# Redesigning a nanobody against an SH3b domain-containing protein

The target is an SH3b domain-containing protein from Streptomycetaceae.

Target sequence: MRSLIHKAATATAVAALSIGGVTAMSSPAAAAVGAGSCTRNMADYTAWTDTTVHLRSGPSTGYTSLGLLSTDTKVTVMCWRSTTWAYVKVRSGANVGKTGWVSTSYLAVQMNLS

Starting nanobody, numbered sequentially along the chain: QVQLVESGGGLVQAGDSLRLSCAASGRTDDIFLLGWFRQAPGKERERVASIYADNPNTDYADSVKGRFTISRDNAKRTLYLQMNTLKPEDTAVYYCAAKDIYSRYYWGQGTQVTVSS

Folding the sequences together gives this model.
């Protein structure tokens, strides 16, 4: 369609080092939202995704997706923001090793004795 | 401290249903996971079902999927286990469990469920 004038402005705002290849206009350094944003800390525990979900750079659907986690992706939950978002490390699948945020509504939890 | 008290166990026939309850009292603010475990004679205690304290997402052991349903009523501070289509293999002492944010577990005294063939 139209000219690409808006894309030029977007490119100048890239703080790409912490954003994992995402460029966005005025996208905040929100990709750096880490464990300090949690409001409920707990000892690490294991959970699995129960559907395909985004691994996000921060604790809301407004944050950049770092990738898709397939159903049954194993994660380590390290803490929560509120009761709705978990800060996790991915333990299986294509995104193994990444950290980010997943809605707790999509995490199956097992109470393991260890 | 959290105190958990189970109720609703008993002797039933194979194919019957039974609902277990677990009343929680004390300091529950730090509890984030709730669940049911069971221990049959001569066996290790095993996970049955779990639920988040603050959202409805659940998980089940494969042996009970489709037959058992975990639920909770936060206003009553009560955890439930609806057990349908009971089998002799379900015979065990059933324990209510809670896990806090420090990974500490709290256990009830258990309630016996016996399923005769």
């Amino acid at each position: 369609m139209r000219s690409l004038i808006h894309k030029a402005a977007t490119a100048t705002a890239v703080a790409a080092l912490s954003i994992g290849g995402v460029t966005a206009m005025s996208s905040p350094a929100a990709a750096a939202v880490g464990a300090g944003s949690c409001t409920r800390n707990m000892a690490d525990y294991t959970a699995w995704t129960d559907t395909t979900v985004h691994l996000r750079s921060g604790p809301s659907t407004g944050y950049t997706s770092l990738g898709l986690l397939s159903t049954d992706t194993k994660v380590t939950v390290m803490c929560w923001r509120s009761t709705t978002w978990a800060y996790v490390k991915v333990r299986s699948g294509a995104n193994v090793g990444k950290t980010g945020w997943v809605s707790t509504s999509y995490l199956a939890v097992q109470m393991n004795l260890s | 401290q959290v105190q958990l008290v189970e109720s609703g166990g008993g002797l039933v026939q194979a194919g019957d249903s039974l609902r277990l309850s677990c009343a929680a009292s004390g300091r529950t603010d730090d509890i984030f996971l709730l669940g049911w475990f069971r221990q049959a004679p001569g066996k290790e205690r095993e996970r049955v079902a779990s639920i988040y304290a603050d959202n409805p997402n659940t998980d089940y052991a494969d042996s009970v999927k489709g037959r058992f349903t975990i639920s909770r009523d936060n206003a009553k501070r009560t955890l439930y286990l609806q057990m349908n289509t009971l089998k002799p293999e379900d015979t065990a002492v059933y324990y209510c469990a809670a896990k806090d944010i420090y990974s500490r577990y709290y256990w009830g005294q258990g309630t016996q469920v016996t399923v005769s063939s």

Every structure and binding outcome here is a prediction, and none has been tested by experiment.

## 1. What do Tyr52→Ala, Asp59→Phe and Ile101→Tyr do to the nanobody?

Result: The design scores below the starting sequence. CDR2 loses an aromatic ring at one position and trades a charge for a ring at another, while CDR3 gains one. Neither sequence has a reliable placement on the target, so contacts cannot explain the difference.

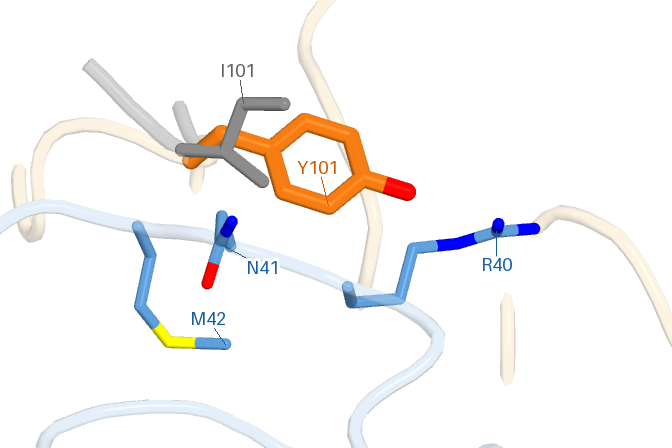
Ile101→Tyr with target Arg40, Asn41 and Met42; close-ups show the old side chain in gray, the new in orange and target residues in blue. Each close-up shows one of several predicted models, with close polar atoms joined by dashes; some don't hold up in repeat predictions, and the text doesn't count them.

## 2. How do Leu33→Ile and Ser103→Gly affect the starting sequence?

Result: The modelled interface improves, making this the best design so far, and both substitutions carry forward. The nanobody now has a credible position on the target. Its Ile33, in CDR1, rests against target Val109 and Met111, while its Gly103, in CDR3, only grazes target Ala43.

Isoleucine branches closer to the backbone than leucine and may fit this hydrophobic patch better. Glycine could also let CDR3 bend differently, so the credit is shared.

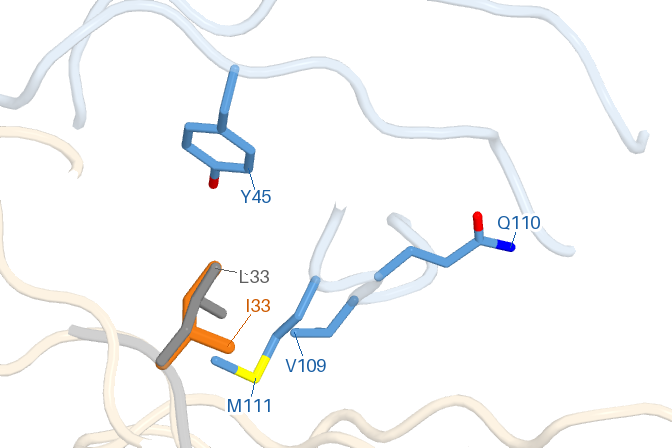
Leu33→Ile with target Tyr45, Val109 and Met111, the old binder overlaid on the new pose.

## 3. What follows from Asp59→Gln, Gly103→Trp and Arg104→Tyr?

Result: A large predicted loss, with no dependable binding pose left. Binder Asp59 lay against target Ala108 and Val109, while binder Gly103 and Arg104 merely brushed target Ala43 and Arg2, respectively. Replacing glycine with the bulkiest side chain could distort CDR3, though any of the three may be responsible.

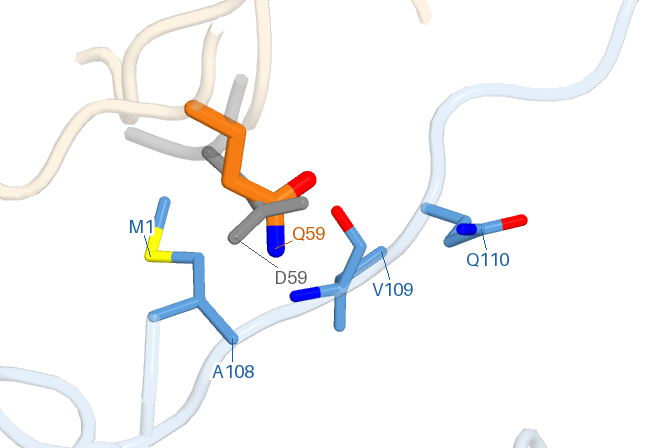
Asp59→Gln with target Ala108, Val109 and Gln110.

## 4. How does the nanobody respond to Asp59→Phe and Ile101→Tyr?

Result: It is less likely to bind, by the model, and its placement becomes uncertain. Binder Ile101 packed against target Met42 and made a backbone-to-backbone hydrogen bond with target Ala43, while binder Asp59 met target Ala108 and Val109. Aromatic rings are reasonable partners for such nonpolar neighbors, so the contacts do not explain why the pair fares poorly in this sequence.

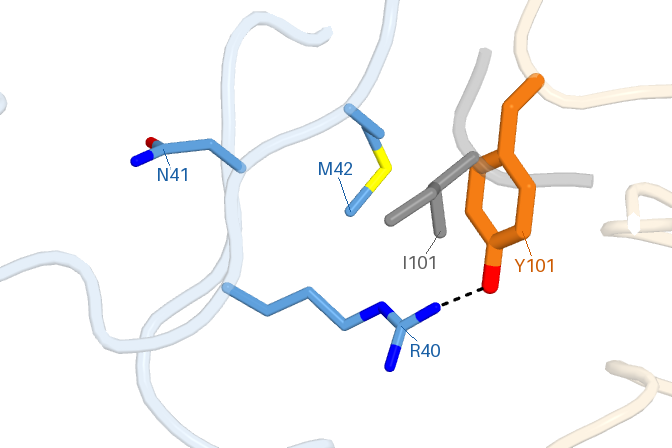
Ile101→Tyr with target Arg40, Asn41 and Met42.

## 5. What happens with Tyr52→Met and Tyr105→Pro?

Result: The modelled interface deteriorates, leaving no clear pose. Binder Tyr52, in CDR2, hydrogen-bonded to target Tyr45 and nestled among target Tyr45, Trp80 and Val109. Binder Tyr105, in CDR3, lay against target Met111 and hydrogen-bonded to the backbone of target Asn112.

Tyrosine offers a flat packing surface and a hydroxyl group together. Methionine and proline offer neither, so both substitutions plausibly cost something.

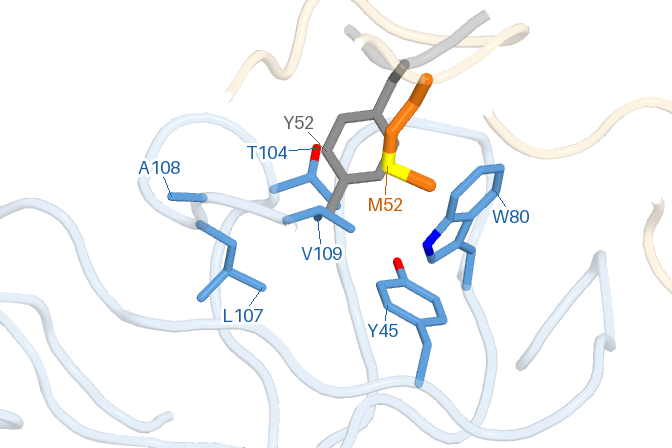
Tyr52→Met with target Tyr45, Trp80 and Val109.

## 6. What is the effect of Ser50→Thr, Tyr102→Arg and Tyr105→Leu?

Result: The design scores far below the best design so far and cannot be placed with confidence. Binder Ser50, in CDR2, sat against target Val109 and Met111, hydrogen-bonding to the backbone of Val109. Threonine keeps the hydroxyl, but its extra methyl may crowd the site. The binder also loses Tyr105 again, along with Tyr102, which touched target Leu4, so the cause is unresolved.

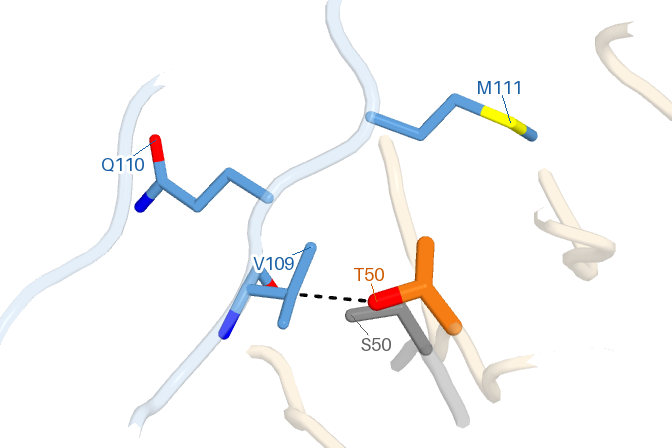
Ser50→Thr with target Val109, Gln110 and Met111.

## 7. Where do Phe32→Ile, Ser50→Phe and Tyr105→Gly lead?

Result: The modelled interface deteriorates sharply and no convincing pose emerges. Binder Phe32, in CDR1, lay against target Met42 and Tyr45, partners well suited to a ring. At binder position 50, a bulky group with no hydroxyl replaces the serine that bonded to the target backbone. Glycine at binder position 105 leaves no side chain to cover target Met111. Each is a plausible cause.

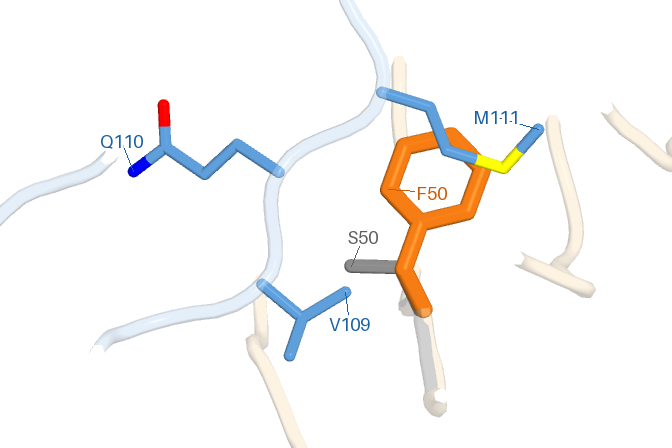
Ser50→Phe with target Val109, Gln110 and Met111, the variant overlaid on the earlier pose.

## 8. What does Leu34→Tyr do in CDR1?

Result: The prediction is essentially unchanged, and the substitution is not kept. Leucine and tyrosine at this binder position both make only glancing contact with target Met111, which may be why the larger side chain matters so little here.

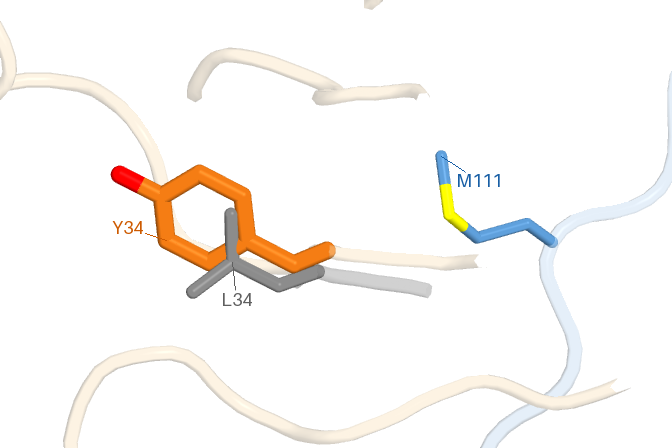
Leu34→Tyr with target Met111.

## 9. What does Thr58→Ala do in CDR2?

Result: A predicted gain, and Ala58 joins the best design so far. The binder residue only skims target Val109 before and after, so direct contacts do not explain the gain. Removing a branched side chain might help the neighboring CDR2 residues settle against the target.

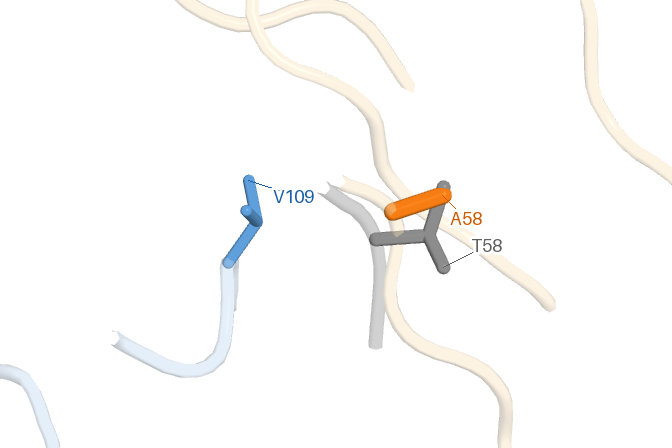
Thr58→Ala with target Val109.

## 10. How do Ala53→Trp, Asp54→Tyr and Asp59→Phe play out?

Result: This design scores below the best design so far, though it keeps a defined pose. Binder Asp54 formed a salt bridge with target Arg40 and touched target Thr83. Tyrosine packs against both but cannot pair charges.

Binder position 59 trades contact with target Ala108 for Gln110, and position 53 finds no stable partner as either alanine or tryptophan. Elsewhere, binder Tyr105 gains packing against target Asn112, while binder Ile31 loses its backbone hydrogen bond to target Arg40.

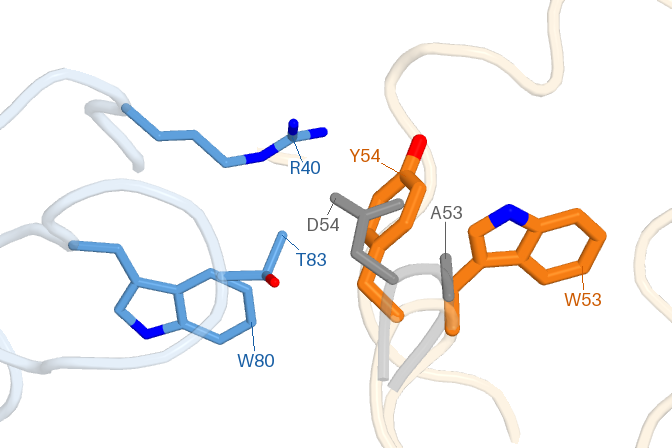
Asp54→Tyr and Ala53→Trp with target Arg40, Trp80 and Thr83.

## 11. What do Asp54→Tyr and Asp59→Phe do as a pair?

Result: The design scores about level with the best design so far and is not adopted. Binder Tyr54 hydrogen-bonds to target Arg40 and lies against target Arg40, Trp80 and Thr83, while binder Phe59 reaches target Val109 and Gln110. These contacts may offset the lost salt bridge and the lost backbone hydrogen bond from binder Ile31.

Design 10 differs only by its Trp53, which points to that bulky residue as the liability there.

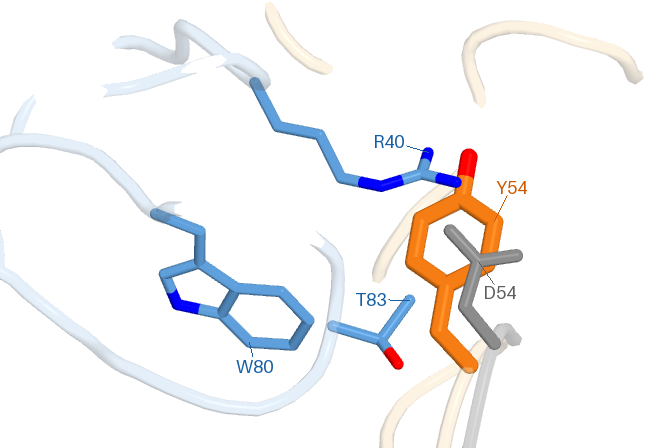
Asp54→Tyr with target Arg40, Trp80 and Thr83.

## 12. What comes of Ile31→Leu, Asp54→Tyr and Asp59→Phe?

Result: There is no appreciable predicted change, and the best design so far stands. Binder Leu31, in CDR1, makes no lasting contact, and binder Tyr54 and Phe59 pack as in design 11, without the hydrogen bond to target Arg40. New contacts link binder Arg47 and Tyr105 to target Asn112, and binder Ala97 to target Met111. The similar outcomes of designs 11 and 12 suggest that either side chain serves at binder position 31.

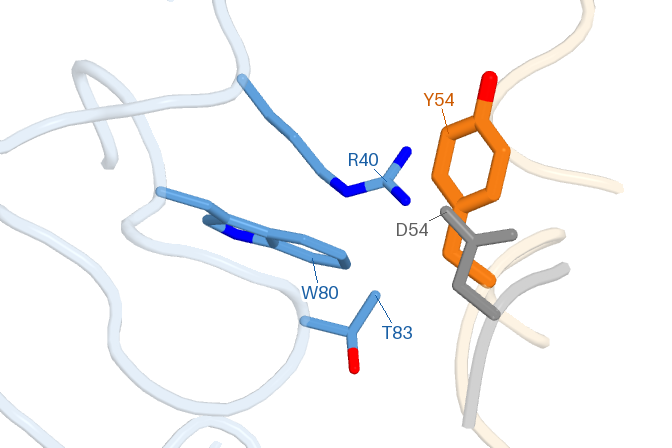
Asp54→Tyr with target Arg40, Trp80 and Thr83.

## 13. How does Asn57→Asp affect CDR2?

Result: The nanobody is far less likely to bind, by the model, and loses its defined pose. Binder Asn57 hydrogen-bonded to the backbone of target Thr104 and Leu107. Aspartate has nearly the same shape, but replaces an amide that can donate hydrogen bonds with a charged group that only accepts them. Facing backbone carbonyls, and with target Asp50 nearby, that charge is probably unwelcome.

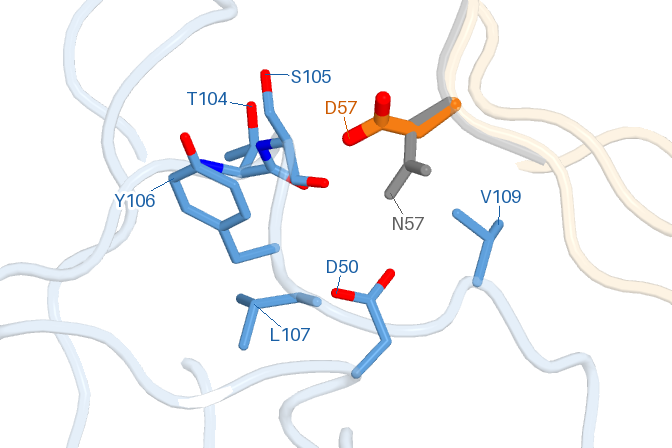
Asn57→Asp with target Asp50, Thr104 and Leu107, the variant overlaid on the earlier pose.

## 14. What happens with Ile33→Gln, Tyr52→Gly and Tyr102→Gln?

Result: A steep predicted loss, with no trustworthy placement. Binder Ile33 met target Tyr45, Val109 and Met111, a largely hydrophobic surface ill suited to polar glutamine. Glycine removes the ring of binder Tyr52, which lay against target Trp80 and Val109, and its hydrogen bond to target Tyr45. Binder Tyr102 only grazed target Ala43, so the first two substitutions are the likelier causes.

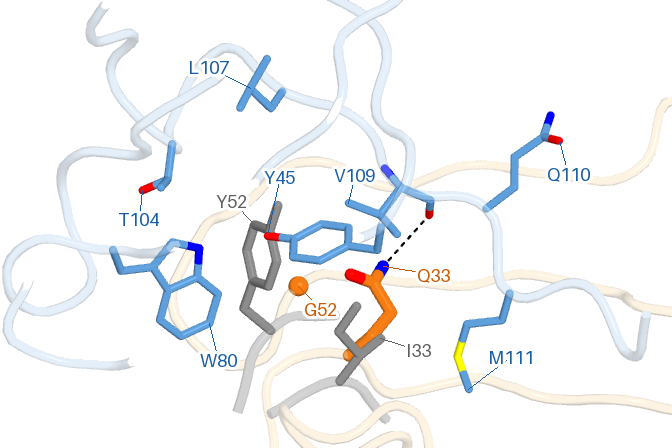
Ile33→Gln and Tyr52→Gly with target Tyr45, Trp80, Val109 and Met111.

## 15. How do Phe32→Thr and Leu34→Tyr combine in CDR1?

Result: The modelled interface deteriorates severely, and the pose is no longer reliable. Small, polar threonine is unlikely to cover target Met42 and Tyr45 as binder Phe32 did. Leu34→Tyr was neutral in design 8, so suspicion falls mainly on the missing phenylalanine, although that earlier test lacked binder Ala58.

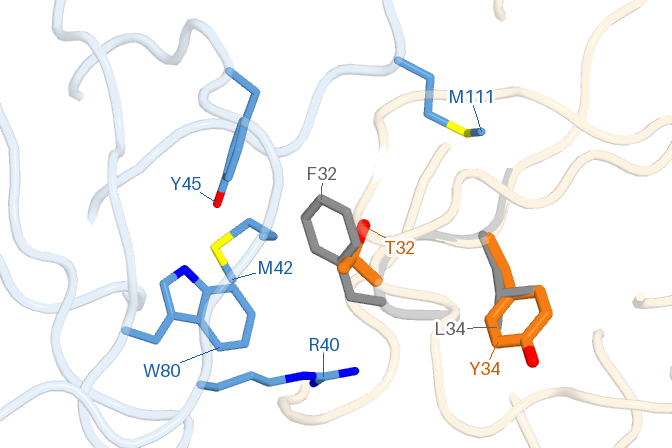
Phe32→Thr and Leu34→Tyr with target Met42, Tyr45 and Met111, the variant overlaid on the earlier pose.

## 16. What follows from Leu34→Tyr, Asp59→Phe and Ile101→Tyr?

Result: A large predicted gain, and all three enter the best design so far. Where binder Asp59 touched only target Ala108, Phe59 spreads across target Trp48, Ala108, Val109 and Gln110. Binder Tyr101 gives up isoleucine's backbone hydrogen bond to target Ala43, but keeps contact with target Met42 and adds Arg40 and Trp80. Both rings now reach a target tryptophan, a natural partner for them.

Target Asn112 gains packing from binder Phe37 and a hydrogen bond from binder Arg47, while binder Ser50 bonds to the backbone of target Met111. Binder Asp54 loses its salt bridge to target Arg40 and its contact with target Thr83, and binder Ile31 loses its backbone bond to that arginine.

Context matters here. The same substitutions at binder positions 59 and 101 gave a predicted loss in design 4, which lacked Tyr34 and Ala58. Binder Tyr34 still only brushes target Met111, so any help it gives is probably indirect, and the gain belongs to the combination.

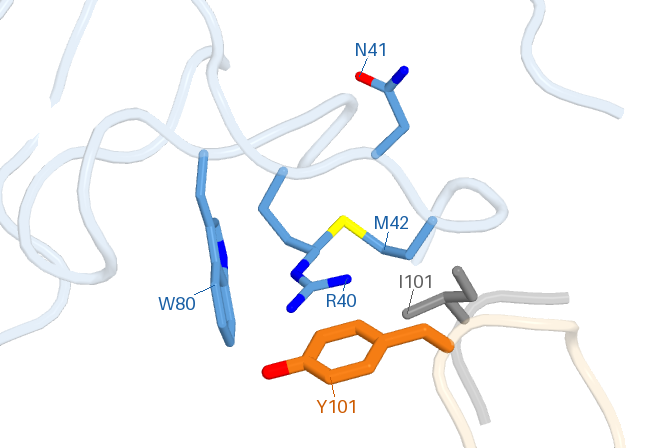
Ile101→Tyr with target Arg40, Met42 and Trp80.

## 17. What does Ile33→Leu do in CDR1?

Result: The design scores far below the best design so far and has no settled pose. Leucine matches isoleucine in size and hydrophobicity, so the fit of binder position 33 against target Val109 and Met111, or the local backbone shape, seems to depend on where the side chain branches. This single reversal suggests that Ile33 also mattered in design 2.

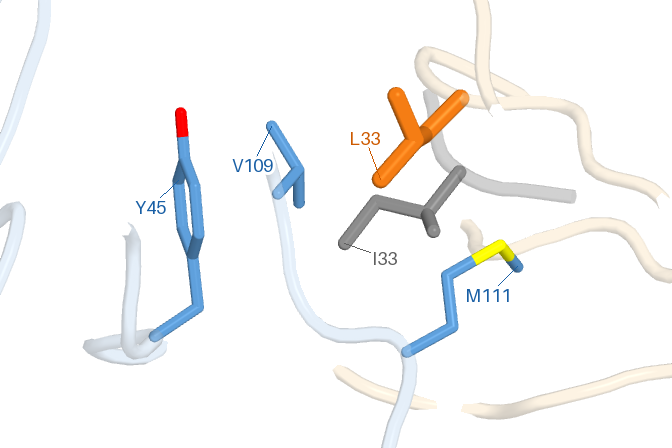
Ile33→Leu with target Tyr45, Val109 and Met111.

## 18. What is the effect of Ala58→Thr, Phe59→Asp and Tyr102→Phe?

Result: Binding becomes much less likely, by the model, and the placement is uncertain. Aspartate puts a small, charged group where binder Phe59 covered target Trp48, Ala108, Val109 and Gln110. Threonine undoes the substitution favored in design 9, at a position that now just grazes target Ala108. Binder Tyr102 had no consistent contact, so the two CDR2 reversals are the stronger suspects.

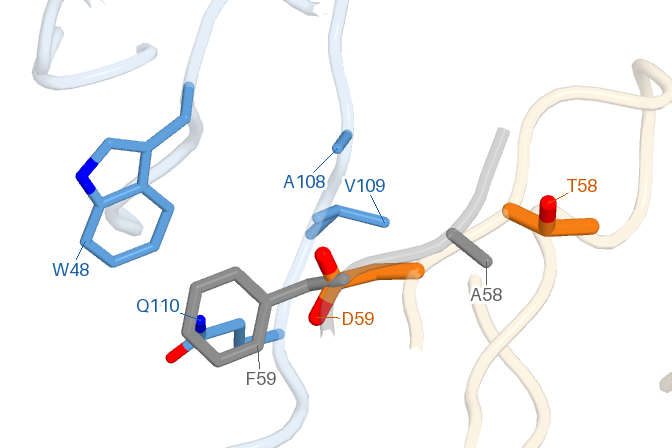
Phe59→Asp and Ala58→Thr with target Trp48, Ala108, Val109 and Gln110.

## 19. Where do Phe32→Leu, Tyr101→Arg and Tyr102→Phe lead?

Result: A heavy predicted loss, with no dependable pose. Binder Phe32 and Tyr101 both lay against target Met42 and Trp80, with Phe32 also reaching target Tyr45. Leucine offers less flat surface, and arginine at binder position 101 brings a positive charge near target Arg40. Either could disrupt this cluster, and an indirect effect from binder Phe102 cannot be excluded.

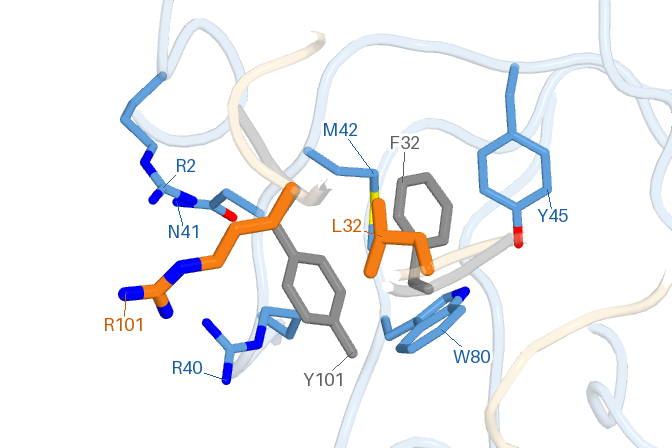
Tyr101→Arg and Phe32→Leu with target Arg40, Met42, Tyr45 and Trp80, the variant overlaid on the earlier pose.

## What does this target want from a binder?

Design 16 is the best overall, scoring far above the start with a confidently modelled interface. It carries Leu33→Ile, Leu34→Tyr, Thr58→Ala, Asp59→Phe, Ile101→Tyr and Ser103→Gly.

Final nanobody: QVQLVESGGGLVQAGDSLRLSCAASGRTDDIFIYGWFRQAPGKERERVASIYADNPNAFYADSVKGRFTISRDNAKRTLYLQMNTLKPEDTAVYYCAAKDYYGRYYWGQGTQVTVSS

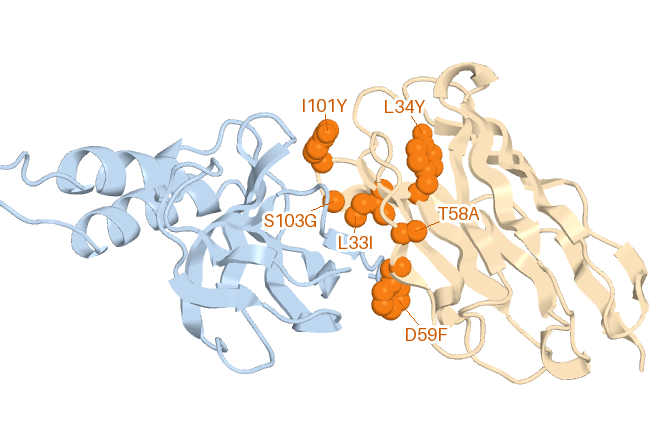
The whole final complex, with the target in pale blue, the binder in pale orange and side chains that differ from the start as orange spheres.

The predictions favor aromatic coverage of the target's hydrophobic surface. Binder Phe32, Tyr52 and Tyr101 gather around target Met42, Tyr45 and Trp80, while binder Phe59 reaches target Trp48. Target Val109 and Met111 favor isoleucine at binder position 33. Binder Tyr105 follows the target's tail from Met111 to Ser114, supported by framework residues Phe37, Arg45, Arg47 and Trp107, which were never varied.

They also favor small, neutral hydrogen-bonding residues against the target backbone. Binder Ser50 bonds to target Val109 and Met111, and binder Asn57 to target Ser105, as well as to target Asp50. Alanine is preferred to threonine at binder position 58, while the salt bridge from binder Asp54 appears dispensable.

The clearest binder substitutions to avoid, by the model, are Ile33→Leu, Asn57→Asp and Ala53→Trp. Designs that replace binder Phe32, Ser50, Tyr52 or Tyr105 also score lower, though always with other substitutions present. Finally, the predictions favor Phe59 and Tyr101 in the company of Tyr34 and Ala58, so those four binder residues are best kept together.